# Changing side chains on a minibinder for a Vibrio DUF3293 protein

The target is a DUF3293 domain-containing protein from Vibrio.

Target sequence: MAIDSDLWQAYCDPYFRFERQLMCSQFAIITAWNPKSIWLSKSDNDRNNQHLAQEVSHTCWCGVQVGNKDFTWFEESFAVQISQHEALELGRKYQQNAIYYVEGERLFLLSCLEEQSKVALGNWRSRCR

Starting binder sequence: VSLLEELLSQIERVYFVQWLKRRRKAAGLPDITLADIDESNLTDEQIEDIKQFKEYMRESQER

This is the structural model for those sequences.
């Protein structure tokens, strides 16, 4: 099963607003908002994120908003110092189509679905607002 | 850019079709897909639907 191509293209142009600076060179960006890409109310999405926050509470993490360039649409997300493998498992658990992963200066978009697509999106800092 | 692209971001268009499908099903109307929307020539009804969808998004973000 593969991600809807319109969704994938949107995922390829993310922008980030970090709550604070995360001082590590490798981390994941994961959300529990809008599982299965189904739009939920803010209260339902925040409940889902509370569960994810509990699961990563033992890690180094911070909040980050992931959205379009103008942030007219965004999802409350977590930047988490975990392995790529662990991040994909969390993404699948919370029924996400995809997650982001940062390695040094490079940003990657990773599918949580069986096709396991991966694409490099270039420098992640240029997408920070 | 098309009028649709000016009114809705790429991700919002996916959610708009999703919302419109639910609304049409509730009204007993035939299903619709994104391909059924002429992005270059939106009808007045489609423009009104987009306005209602944007209000729905705003309200759900506030709850």
């Amino acid at each position: 099963m593969a991600i809807d191509s319109d969704l994938w293209q949107a995922y390829c142009d993310p922008y980030f607003r970090f709550e604070r600076q995360l001082m590590c060179s490798q981390f994941a960006i994961i959300t529990a908002w809008n599982p299965k890409s189904i739009w939920l109310s803010k209260s339902d999405n925040d409940r889902n994120n509370q569960h994810l926050a509990q699961e990563v509470s033992h890690t180094c993490w911070c909040g980050v908003q992931v959205g379009n360039k103008d942030f007219t649409w965004f999802e409350e997300s977590f930047a988490v110092q975990i392995s790529q493998h662990e991040a994909l498992e969390l993404g699948r658990k919370y029924q996400q189509n995809a997650i982001y992963y940062v390695e040094g200066e490079r940003l990657f978009l990773l599918s949580c679905l069986e096709e396991q697509s991966k694409v490099a999106l270039g420098n992640w800092r240029s997408r920070c607002r | 850019v098309s009028l649709l692209e000016e009114l809705l971001s790429q991700i919002e268009r996916v959610y708009f079709v999703q919302w419109l499908k639910r609304r049409r099903k509730a009204a007993g109307l035939p299903d619709i897909t994104l391909a059924d929307i002429d992005e270059s020539n939106l009808t007045d009804e489609q423009i009104e639907d987009i306005k209602q969808f944007k209000e729905y998004m705003r309200e759900s973000q506030e709850r």

All structures and outcomes described here are computed predictions, and none has been checked by experiment.

## Round 1

The binder receives two swaps, E to K at position 12 in helix 2 and L to I at position 34 in a loop, and ranks about level with the start. One reverses a charge, while the other moves the branch point of a hydrophobic side chain. Neither design can be placed reliably on the target, so the contacts offer no explanation. The start remains the baseline.

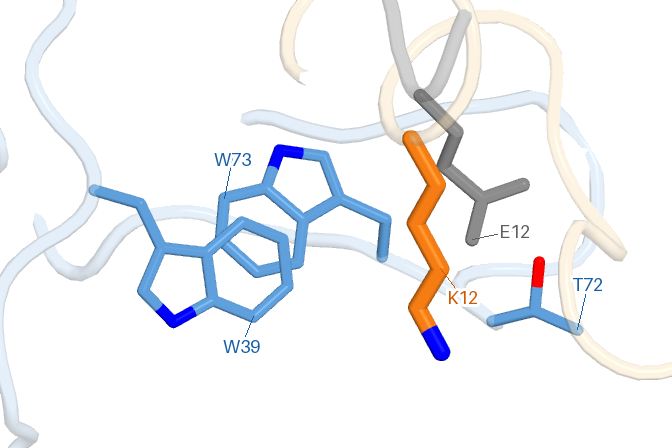
E to K at position 12, with the old side chain gray, the new one orange, and target W39, T72 and W73 blue. Only one of the repeated predictions is pictured each time, with dashes for its possible hydrogen bonds; the text counts only contacts that most of the models share.

## Round 2

Helix 2 takes I to M at position 11, V to N at position 14 and Y to E at position 15. The result is a poorer predicted binder and is dropped. Losing nonpolar surface at 14 and 15 may matter, but with the binding mode uncertain, that is conjecture.

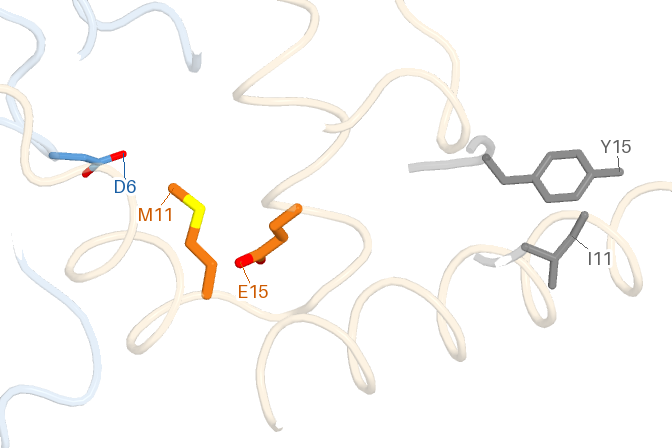
Y to E at position 15 and I to M at position 11 with target D6, the old binder overlaid on the new pose.

## Round 3

With V to R at position 14 and Q to V at position 18 in helix 2, plus R to N at position 63 at the chain's end, the design ranks lower than the baseline. R adds bulk and charge at 14, and V suits a helix less well than Q, though no trustworthy contacts support either explanation.

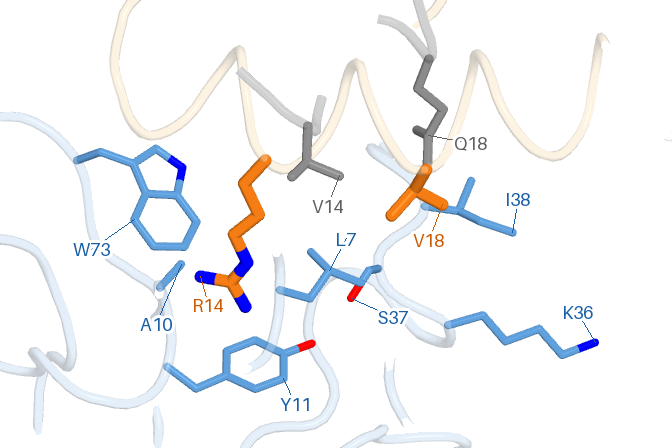
V to R at position 14 and Q to V at position 18, with target residues including L7, A10, S37 and W73.

## Round 4

Swapping Q to R at position 10 and Y to W at position 15, both in helix 2, has little predicted effect. An added positive charge and a larger aromatic ring leave the binder's placement unresolved, and the baseline stays.

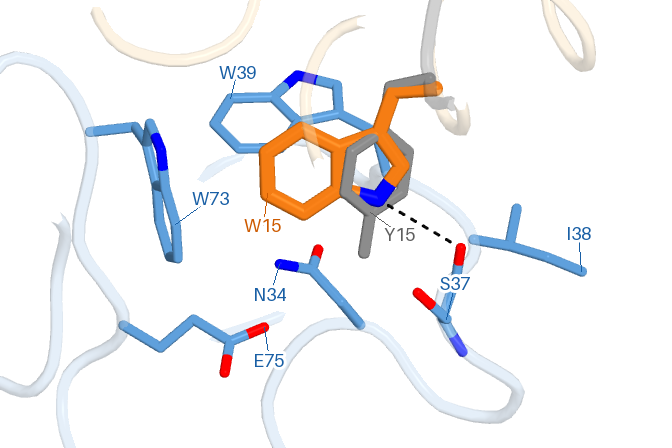
Y to W at position 15, with target residues including N34, S37, W39 and E75.

## Round 5

Y to V at position 15 in helix 2 joins Y to W at position 56 and S to W at position 60 in helix 3. The ranking hardly moves. Shifting aromatic bulk between the helices yields no dependable interface, and the swaps are not kept.

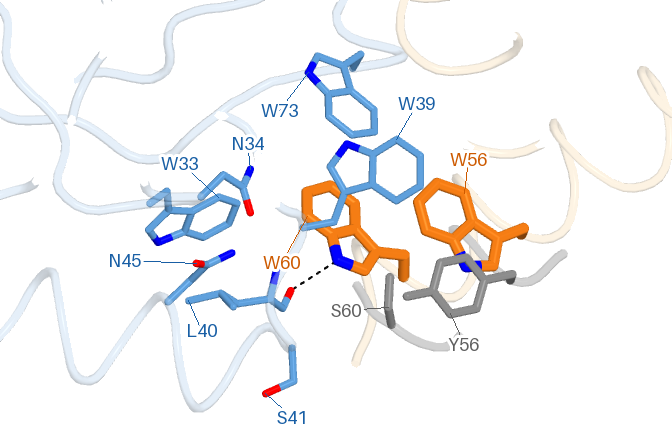
S to W at position 60 and Y to W at position 56, with target residues including W39, L40 and S41.

## Round 6

In helix 2, Q to D at position 10 and I to V at position 11 give a design roughly equal to the baseline by the score. Both side chains shorten and one becomes acidic, but the binding mode stays unclear. Neither swap carries forward.

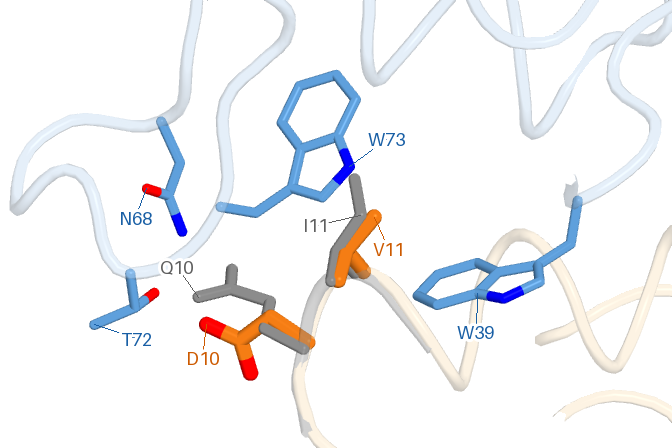
I to V at position 11 and Q to D at position 10 with target W39, N68, T72 and W73, the old binder overlaid on the new pose.

## Round 7

This round combines I to V at position 11 and E to M at position 12 in helix 2 with R to E at position 63, the last residue. Predicted binding is about unchanged, and the baseline stands. Removing one charge and reversing another still leaves no contacts firm enough to interpret.

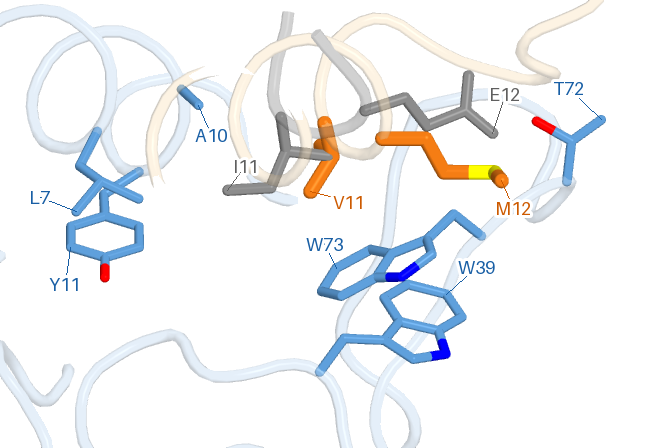
I to V at position 11 and E to M at position 12, with target residues including W39, T72 and W73.

## Round 8

The swaps are Q to P at position 18 in helix 2, L to A at position 34 in a loop and Y to K at position 56 in helix 3. Their predicted effect is negative, so they are discarded. P lacks the backbone NH used in helical hydrogen bonds and may distort helix 2, although the other swaps, which shed hydrophobic surface, could also be responsible.

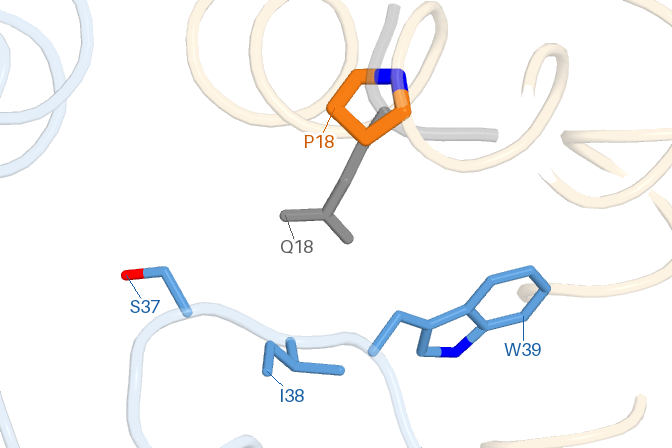
Q to P at position 18, with target S37, I38 and W39.

## Round 9

A variant with I to S at position 11 and Y to K at position 15 in helix 2, and M to L at position 57 in helix 3, is inferior by the score. As in round 2, an aromatic ring at 15 gives way to a charge, a possible shared cause that these uncertain complexes cannot confirm.

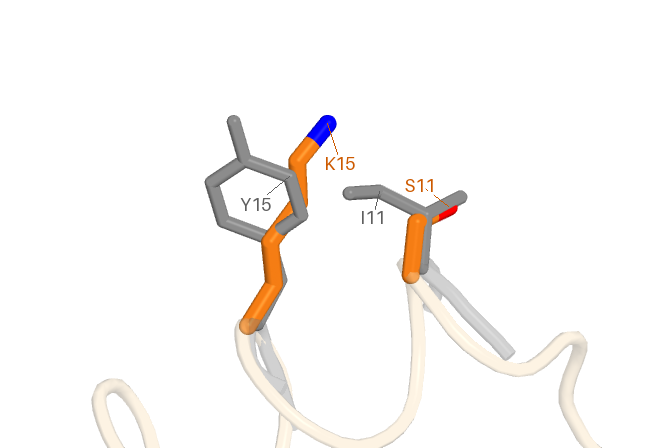
Y to K at position 15 and I to S at position 11, the old binder overlaid on the new pose, with no target residue near enough to draw.

## Round 10

After I to R at position 11 and Q to F at position 18, the binder is predicted to bind more weakly. Both swaps enlarge helix 2 side chains, but no reliable interface shows whether size is the problem. The start is still the baseline.

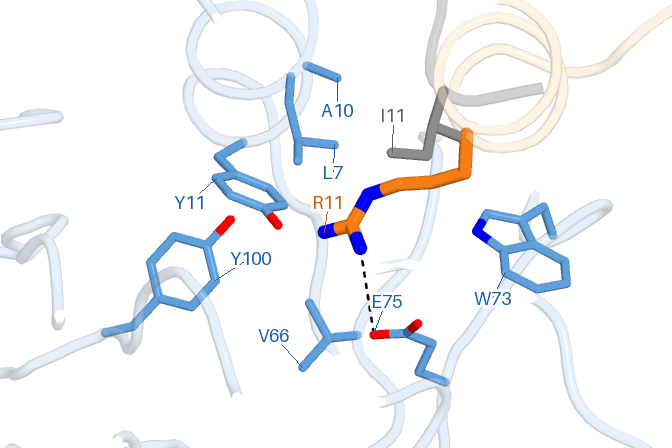
I to R at position 11, with target residues including L7, A10, W73 and E75.

## Round 11

I to N at position 11 in helix 2 is paired with Q to E at position 61 in helix 3. The design ranks far higher and becomes the baseline.

Where the old residues have no dependable contacts, the binder now has a well-defined placement. Its N11 rests against target W73, while its E61 lies against target S41 and hydrogen bonds to the backbone of target K42. A carboxylate is a good acceptor for a backbone NH, so E61 may help anchor helix 3. Because the swaps come together, neither can claim the gain alone.

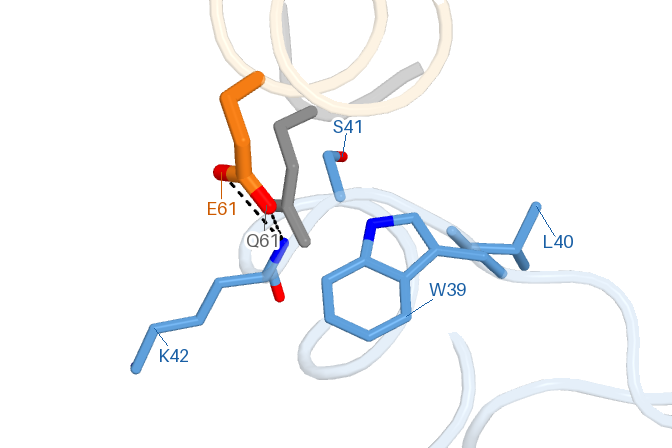
Q to E at position 61 with target W39, L40, S41 and K42, the old binder overlaid on the new pose.

## Round 12

Helix 2 receives Q to S at position 10, V to I at position 17 and Q to F at position 18. This is a far poorer predicted binder, and the baseline is retained.

In the baseline, binder Q10 hydrogen bonds to target N68, and binder V17 only grazes target D6. Binder Q18 hydrogen bonds to target D4 and lies against both D4 and L7. After the swaps, the placement becomes uncertain again. S may be too short to reach N68, and a rigid F ring may fit badly beside the acidic D4.

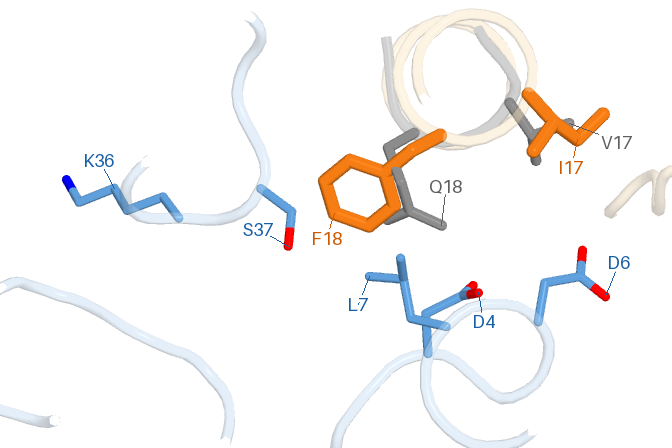
Q to F at position 18 and V to I at position 17, with target residues including D4, D6 and L7.

## Round 13

With N to H at position 11 and V to I at position 14 in helix 2, and S to V at position 60 in helix 3, the design is predicted to bind more tightly. All three swaps enter the baseline.

Binder H11 touches both target W39 and W73, where N reaches only W73. Binder I14 settles against target A10, which V merely brushes, as it does L7. Binder V60 meets target L40 and S41, replacing a glancing contact with S41. Fuller packing plausibly outweighs the loss of the hydrogen bond between binder Q10 and target N68, though each swap's share is unknown.

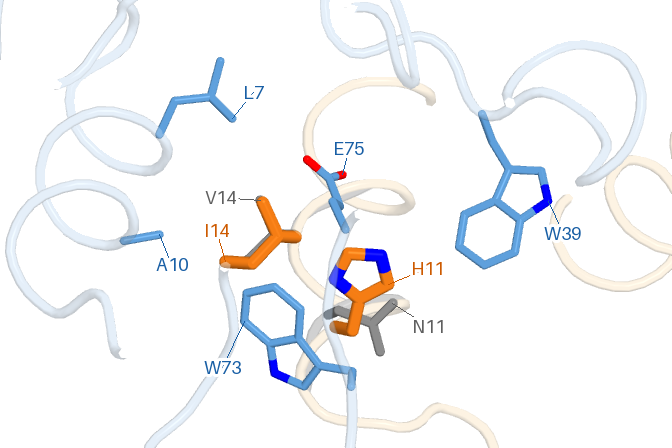
N to H at position 11 and V to I at position 14, with target L7, A10, W39, W73 and E75.

## Round 14

The helix 2 swaps Q to E at position 10 and Q to M at position 18 have a positive predicted effect, and both carry forward.

Binder Q10 scarcely reaches target N68 and W73, whereas E10 sits against both and hydrogen bonds to each. Their amide and indole groups offer donors suited to a carboxylate. Binder M18 gives up the hydrogen bond to target D4 but keeps contact with D4 and L7, and its flexible nonpolar chain may suit L7.

Nearby, binder H11 gains a hydrogen bond to target E75, and binder I14 gains contact with target D6 and L7. Binder Y56 loses its packing against target W39, and binder R63 its salt bridge to target D44. A closer fit along helix 2 seems to compensate.

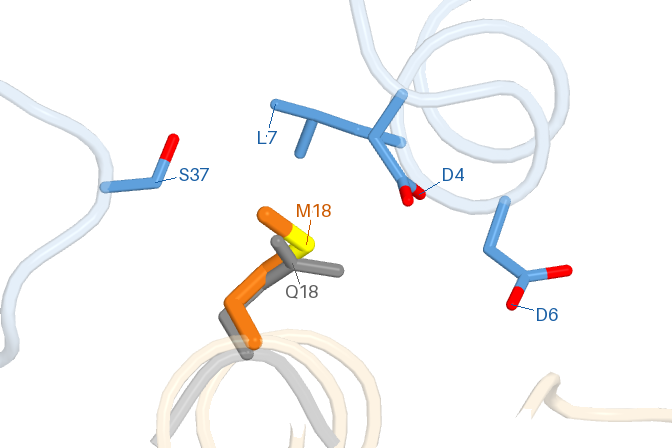
Q to M at position 18, with target D4, D6, L7 and S37.

## Round 15

H to N at position 11 and E to Q at position 12, both in helix 2, make the design inferior by the score. The baseline holds.

Binder N11 keeps target W73 but loses the contacts H makes with W39 and E75, including the hydrogen bond to E75. Position 12 touches target W39 as either E or Q. Elsewhere, binder I14 loses its packing with target A10, while binder Y56 regains target W39. The contacts point toward position 11, but removing the charge at 12 could also matter.

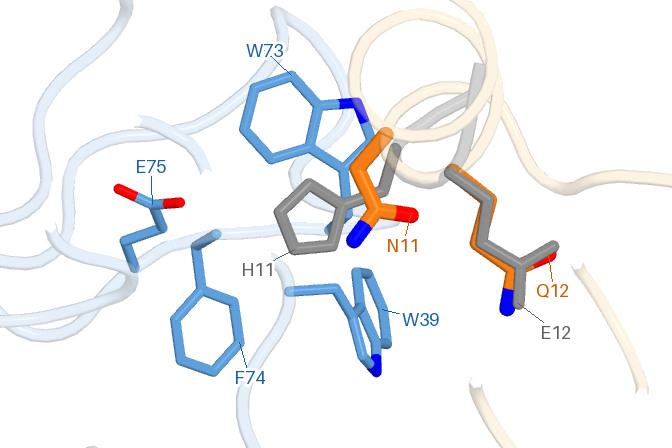
H to N at position 11 and E to Q at position 12, with target W39, W73, F74 and E75.

## Round 16

H to N at position 11 in helix 2 now comes with T to R at position 33 in a loop. The variant ranks lower and is set aside.

Binder T33 hardly meets target D6, whereas R33 forms a salt bridge with it and a hydrogen bond to target S5. Binder Y56 also regains packing against target W39. However, binder N11 again touches only target W73, and binder E10 loses its hydrogen bond to that residue. The new loop contacts apparently fail to offset these losses, although R33 is never tried alone.

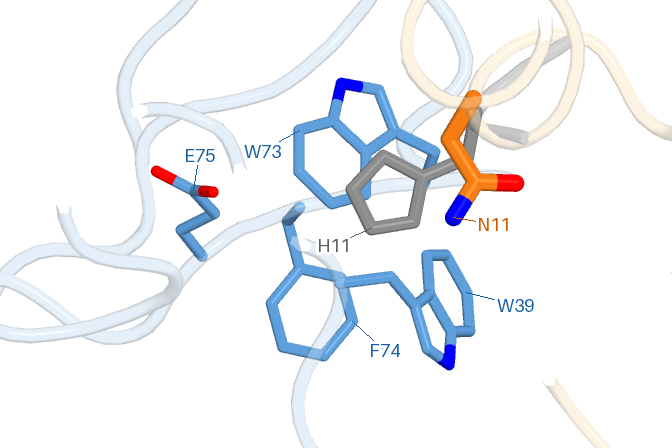
H to N at position 11, with target W39, W73, F74 and E75.

## The resulting design

The best design comes from round 14 and ranks far higher than the start, with a confidently predicted interface. Its changed residues are E10, H11, I14, M18, V60 and E61.

Final binder sequence: VSLLEELLSEHERIYFVMWLKRRRKAAGLPDITLADIDESNLTDEQIEDIKQFKEYMREVEER

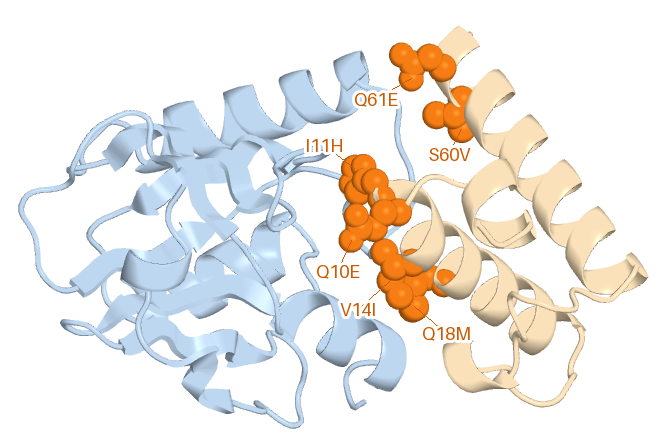
The whole final complex, with the target pale blue, the binder pale orange and side chains that differ from the start as orange spheres.

## What the predictions favor for this target

Helix 2 carries most of the interface. The predictions favor an acceptor with enough reach at binder position 10, such as E, facing target N68 and W73. At 11 they favor H, a polar ring that touches target W39 and W73 and hydrogen bonds to E75. Medium-sized nonpolar residues, I at 14 and M at 18, cover the patch around target L7 and A10.

Helix 3 holds the target's W39 to K42 stretch. Here the predictions favor a small hydrophobic residue at 60 and an acceptor for the target backbone at 61.

Unchanged residues complete the modelled site. Binder Y15 lies against target N34, S37 and W39 and hydrogen bonds to N34 and E75, suggesting a need for a polar aromatic. Binder K21 forms salt bridges with target D4 and D6, binder R22 bonds to the backbone of target S37, and binder L34 contacts target D6. Binder E12, Y56 and M57 all engage target W39.

The predictions argue against returning to N at 11 once H is in place, a charge at 15, and F, P or V at 18. Since every round combines swaps, these preferences are inferences from groups of changes.